# Editing a minibinder for an SseB C-terminal domain-containing protein

The starting design is a 63-residue minibinder modelled against an SseB protein C-terminal domain-containing protein from Gammaproteobacteria, possibly just one domain of it.

Target: MNDVQLLLSAQRAMLFNISPKFRMISIDVDRAGVLQVLVIISSEVDEEEKDLMYSFAGEIEGDYSEILSTNVEFLVNCDDINLIPRLPKIVFSLYQ

Starting design: RTYSEYKQELLEILKLRKEEVENNPLWGEEAVKIVESKIRELENGPPEEVEEMLYSGLFYFVQ

The binder's first helix lies along a target helix and the following loop, from Val4 to Phe16. Its short strand, including Phe59 through Phe61, pairs with the target strand spanning Ile90 to Tyr95. Every structure here, and every verdict on binding, is computed rather than measured.

Each round edits the parent sequence, meaning the best design so far. Edited residues always belong to the binder.

## Leu54Met

What does Leu54Met do to the predicted strength of the complex? It weakens it greatly. Leu54, in the third helix, only grazes target Val4, Leu7 and Leu8. Methionine makes no lasting contact, and binder Tyr6 loses its hydrogen bond to target Asn2. Leucine may help seat the binder.

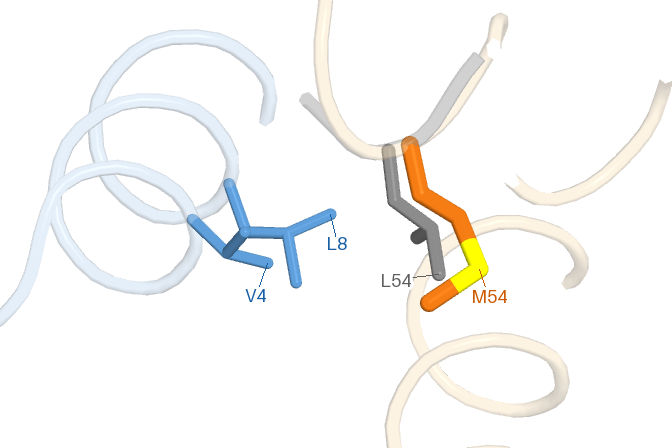
Leu54Met beside target Val4 and Leu8, with the old side chain gray, the new one orange and target residues blue. Dashes in these pictures mark polar contacts in a single prediction; the discussion ignores those that don't recur across predictions.

## Arg17Thr

Is the Arg17Thr variant expected to at least match the parent sequence? No, it falls far short. From the first helix, Arg17 hydrogen-bonds to the backbone of target Gln11 and rests against Leu15. Threonine merely brushes Leu15 and is probably too short to make the bond.

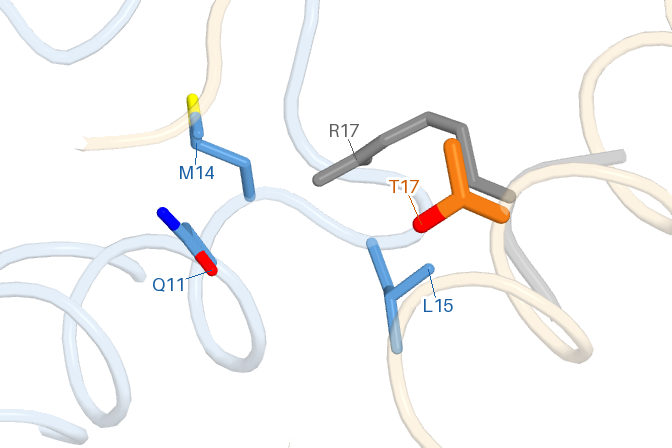
Arg17Thr with target Gln11, Met14 and Leu15.

## Phe61Tyr

What's the likely effect of Phe61Tyr? Likely no real change in predicted binding. Both rings at this strand position meet target Phe92. Tyrosine loses the backbone hydrogen bonds to target Ser93 and Tyr95, so the contacts leave the tie unexplained. The parent sequence stays.

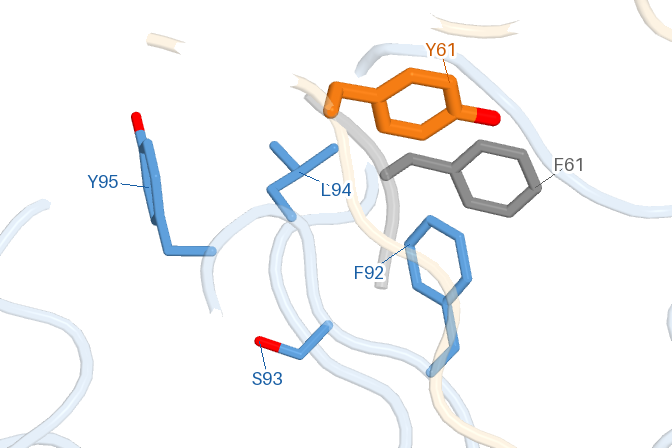
Phe61Tyr with target Phe92 through Tyr95.

## Glu20Ser

Is the Glu20Ser variant expected to bind less well than the parent sequence? Yes, it is predicted to bind much more weakly. Glu20, in the first helix, lies against target Leu15 and Phe16 and hydrogen-bonds to the Phe16 backbone. Little serine keeps only the Phe16 packing, and binder Trp27 leaves target Phe92.

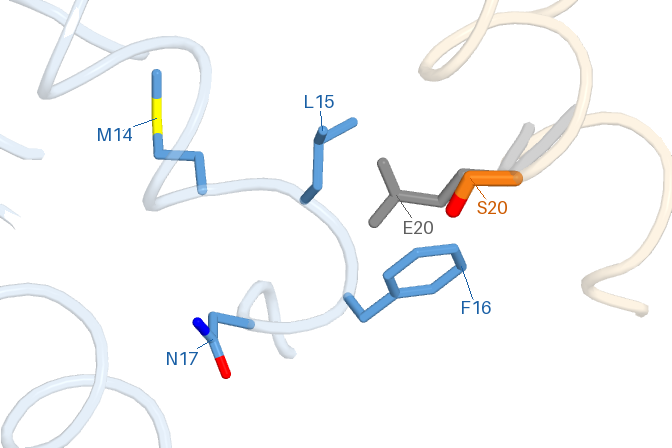
Glu20Ser with target Met14 through Asn17.

## Glu20Asn

Does predicted binding rise after Glu20Asn? No, it falls steeply. Asparagine still touches target Phe16 but loses Leu15 and the hydrogen bond. Polarity alone seems insufficient in a shorter, uncharged side chain.

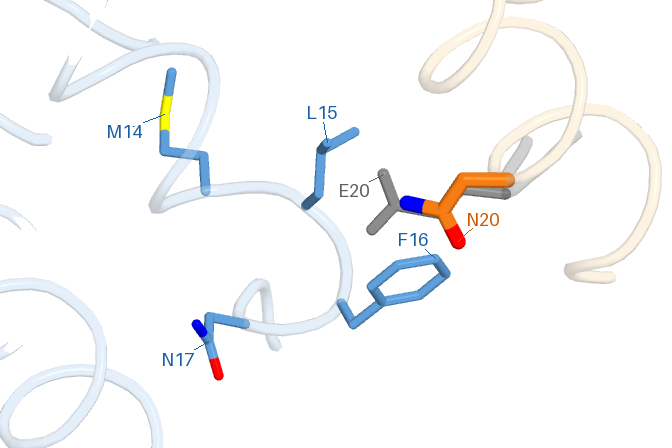
Glu20Asn with target Met14 through Asn17.

## Glu20Met

What does Glu20Met do to the modelled strength of the complex? It weakens it sharply. Methionine has the length but only skims target Leu15, and binder Trp27 again leaves target Phe92. Like serine and asparagine, it misses the Phe16 hydrogen bond, suggesting that glutamate's reach and carboxylate are needed together.

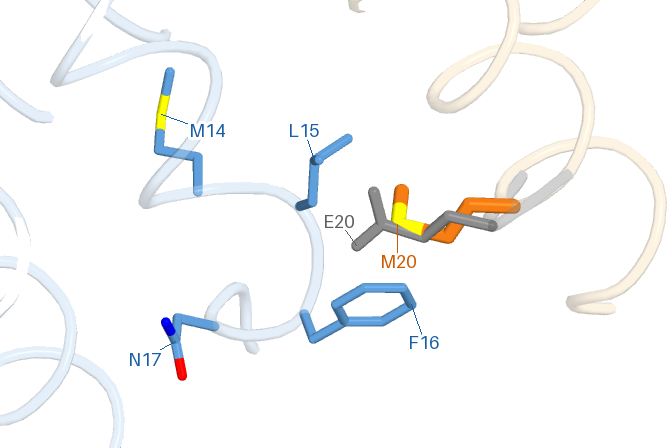
Glu20Met with target Met14 through Asn17.

## Leu16Ile and Arg17Met

Is the variant with Leu16Ile and Arg17Met predicted to be at least as good as the parent sequence? No, it falls short. In the first helix, Ile16 keeps target Leu15 and adds Phe16, while Met17 keeps Leu15 but loses the Gln11 hydrogen bond. The binder strand also loses contacts with target Phe92, Ser93 and Tyr95. Neither edit can be blamed alone.

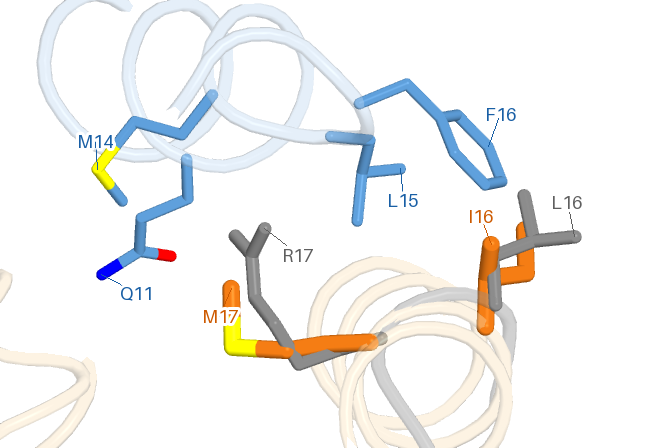
Leu16Ile and Arg17Met with target Gln11, Met14, Leu15 and Phe16.

## Phe61Leu

What's the likely effect of Phe61Leu? Likely a gain in predicted binding. Leucine keeps the target Phe92 contact and the backbone bonds to Ser93 and Tyr95. Binder Phe59 gains a backbone bond to target Val91 and contact with Phe92, although binder Trp27 leaves Phe92. A smaller hydrophobic side chain may let the strands pair more fully. This variant becomes the parent sequence.

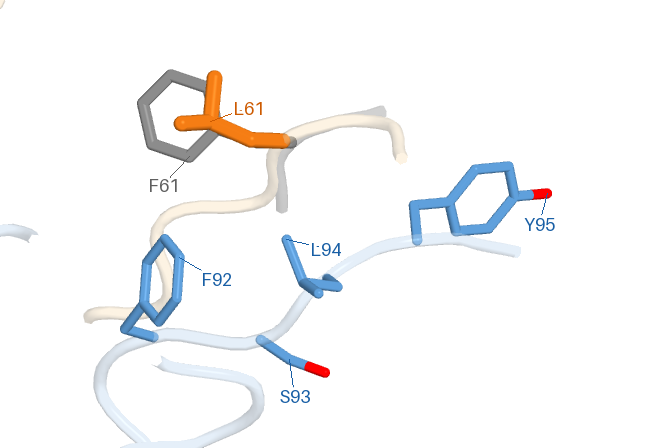
Phe61Leu with target Phe92 through Tyr95.

## Leu58Ile

Is the Leu58Ile variant expected to bind more weakly than the parent sequence? No, its predicted binding is comparable. Leu58, in the loop before the strand, touches target Ile90, Val91 and Phe92, whereas isoleucine keeps only Ile90. Binder Arg17 and Phe59 gain contacts with target Met14, including a hydrogen bond from Arg17 to its backbone, which may compensate. The edit is not kept.

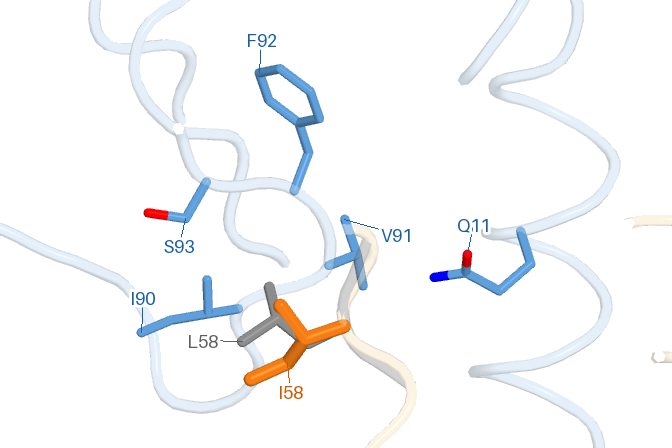
Leu58Ile with target Gln11 and Ile90 through Ser93.

## Phe59Tyr

Does computed binding rise after Phe59Tyr? No, it stays flat. This strand residue still meets target Phe92 but loses its backbone bonds to Val91 and Ser93. The contacts do not reveal why that is tolerated. Phenylalanine remains.

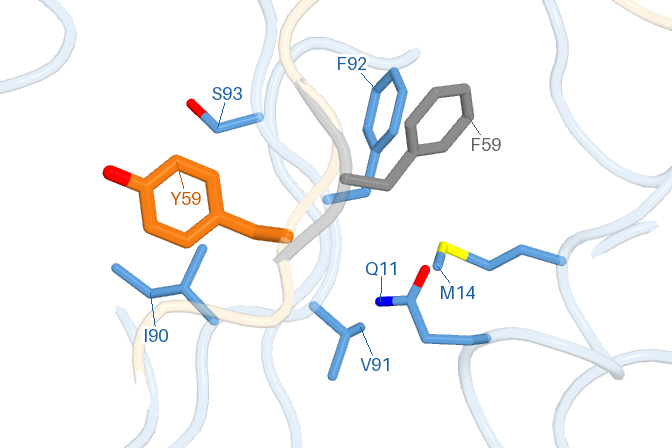
Phe59Tyr with target Gln11, Met14 and Ile90 through Ser93.

## Glu20Phe and Val62Tyr

What do Glu20Phe and Val62Tyr do to the predicted strength of the complex? They weaken it greatly. Phe20 touches target Phe16 but loses Leu15 and the hydrogen bond. On the strand, Val62 rested against target Tyr95; tyrosine bonds to that residue backbone to backbone and reaches Phe92 and Leu94, while neighbouring contacts shift. Earlier rounds make losing Glu20 the likelier cause, though the edits are not separated.

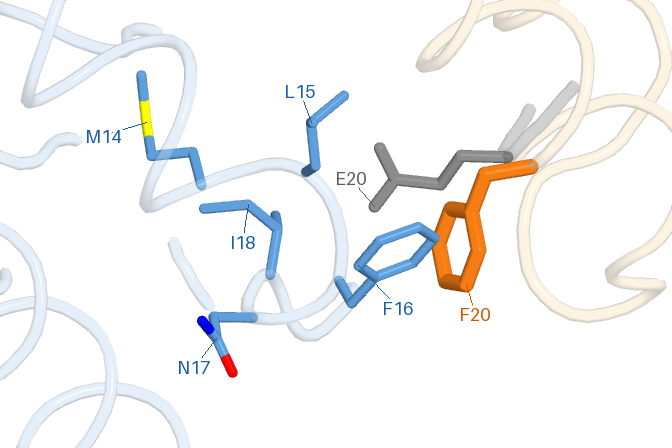
Glu20Phe with target Met14 through Ile18.

## Glu20Tyr and Leu58Arg

Is the variant with Glu20Tyr and Leu58Arg expected to equal or beat the parent sequence? No, it falls far below. The binder cannot be placed reliably on the target, so its new contacts are unknown. Removing the glutamate or putting a charge beside target Ile90, Val91 and Phe92 could each contribute.

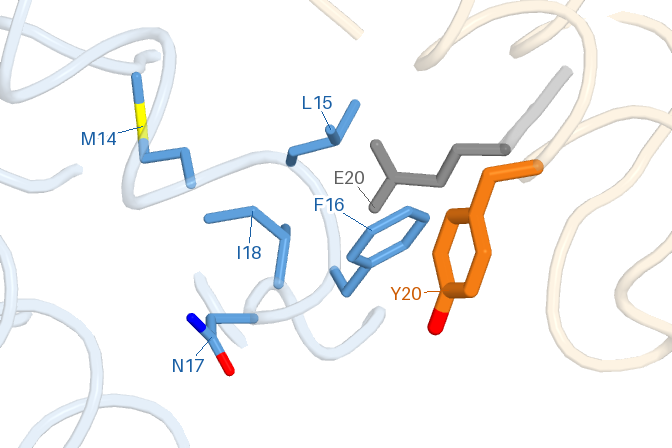
Glu20Tyr with target Met14 through Ile18.

## Leu58Ala and Tyr60His

What's the likely effect of Leu58Ala with Tyr60His? Likely a gain in modelled binding. Alanine gives up leucine's packing and only brushes target Gln11, Ile90 and Val91. On the strand, Tyr60 lay against target Ser93 and Tyr95; histidine keeps Tyr95 and hydrogen-bonds to Ser93. Binder Trp27 gains target Leu94, and binder Gln63 gains a backbone bond to target Tyr95 as Val62 leaves it. Histidine's polar ring plausibly suits the serine, but the credit belongs to the pair. Both edits enter the parent sequence.

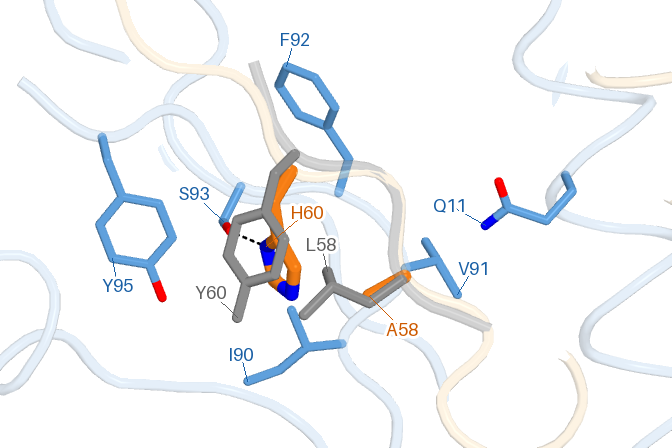
Leu58Ala and Tyr60His with target Gln11, Ile90 through Ser93 and Tyr95.

## Arg17Lys and His60Trp

Is the variant with Arg17Lys and His60Trp expected to bind less well than the parent sequence? Yes, its predicted binding is far weaker. Lysine keeps the charge but loses target Gln11, Met14 and Leu15, only grazing Ile18. Bulky tryptophan loses target Ser93 and Tyr95 and just skims Val91. Hydrogen bonds from binder Tyr6 and Gly57 also vanish, suggesting a shifted binder, for which either edit could be responsible.

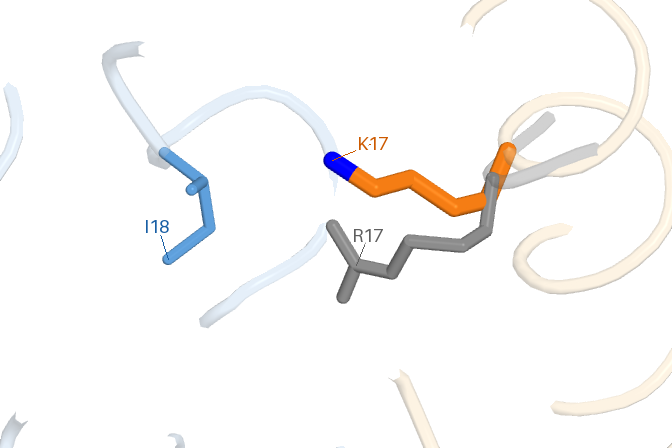
Arg17Lys near target Ile18, with the old binder laid onto the new pose.

## Tyr6Asp and Glu41Val

Does predicted binding rise after Tyr6Asp with Glu41Val? No, it holds level. In the first helix, Asp6 keeps target Val4 and Leu8 but loses Gln5 and the Asn2 hydrogen bond, while binder Ala58 settles against target Val91. Position 41, in the second helix, makes no lasting target contact either way. Tyrosine's extra contacts seem dispensable in this pairing. Neither edit is kept.

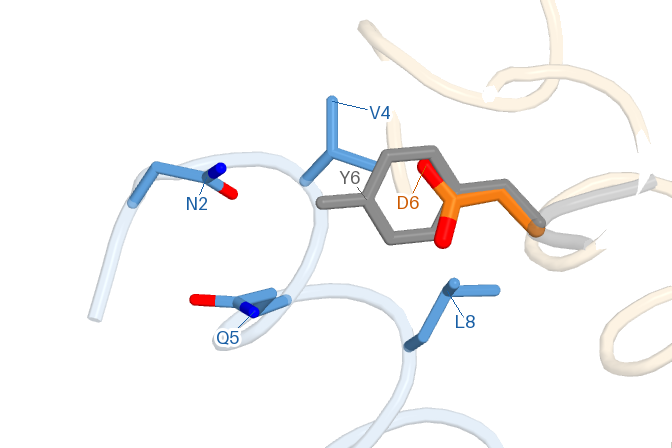
Tyr6Asp with target Asn2, Val4, Gln5 and Leu8.

## Met53Lys

What does Met53Lys do to the computed strength of the complex? It weakens it severely. Neither residue at this third-helix position holds a target contact. Yet binder Trp27 leaves target Leu94, and binder Gly57 and Phe59 lose their bonds to target Gln11 and Val91, respectively. The charge may disturb the binder's own packing.

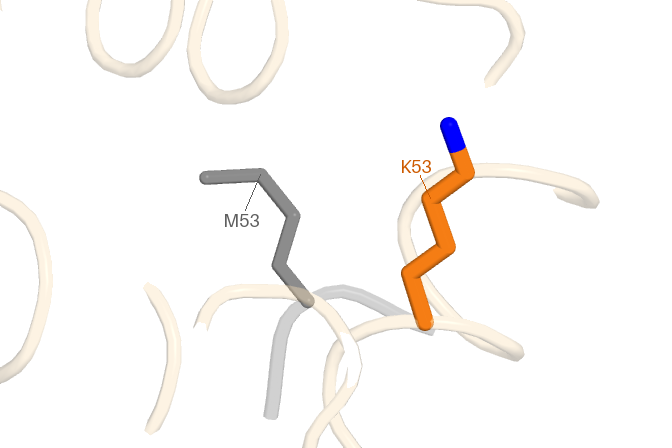
Met53Lys, with no target residue close enough to be drawn.

## Leu54Ile

Is the Leu54Ile variant predicted to do at least as well as the parent sequence? No, it falls short. Leucine's light touch on target Val4, Leu7 and Leu8 shrinks to Val4 alone. Together with the methionine result, this suggests that shape matters here beyond hydrophobicity.

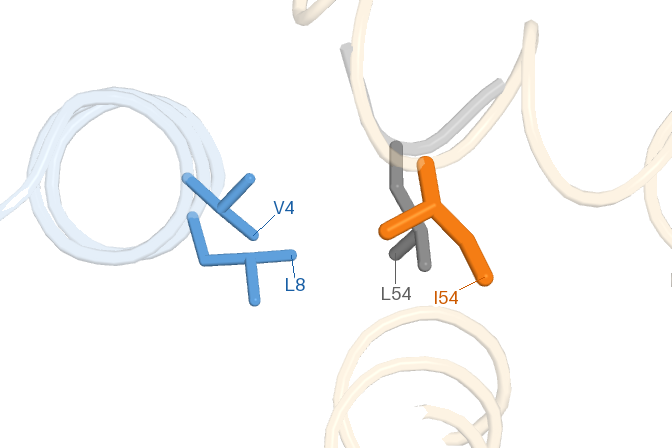
Leu54Ile with target Val4 and Leu8.

## The resulting design

The best design carries Leu58Ala, Tyr60His and Phe61Leu. It is predicted to bind better than the starting design, and its interface is modelled with confidence.

Final design: RTYSEYKQELLEILKLRKEEVENNPLWGEEAVKIVESKIRELENGPPEEVEEMLYSGAFHLVQ

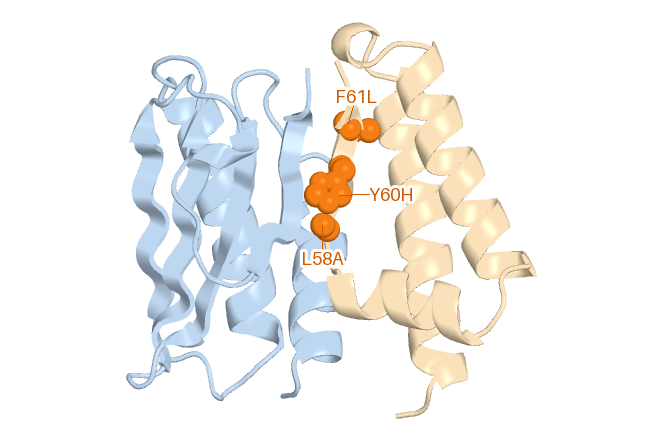
The whole final complex, with the target pale blue, the binder pale orange and side chains that differ from the start as orange spheres.

## What this target wants

Along the target's helix and loop, the predictions favor binder Arg17 and Glu20, long charged side chains that hydrogen-bond to the backbones of target Gln11 and Phe16. Binder Leu10, Ile13 and Leu16 supply hydrophobic contact around them, and Glu9 forms a salt bridge with target Arg12.

Along the target's strand, they favor backbone pairing, with leucine at binder position 61, an aromatic ring at 59, and small Ala58 together with polar His60. Binder positions 6 and 41 appear more forgiving.

They argue against replacing Arg17 or Glu20, swapping Leu54 for methionine or isoleucine, or putting lysine at 53, even though those last two positions hardly meet the target.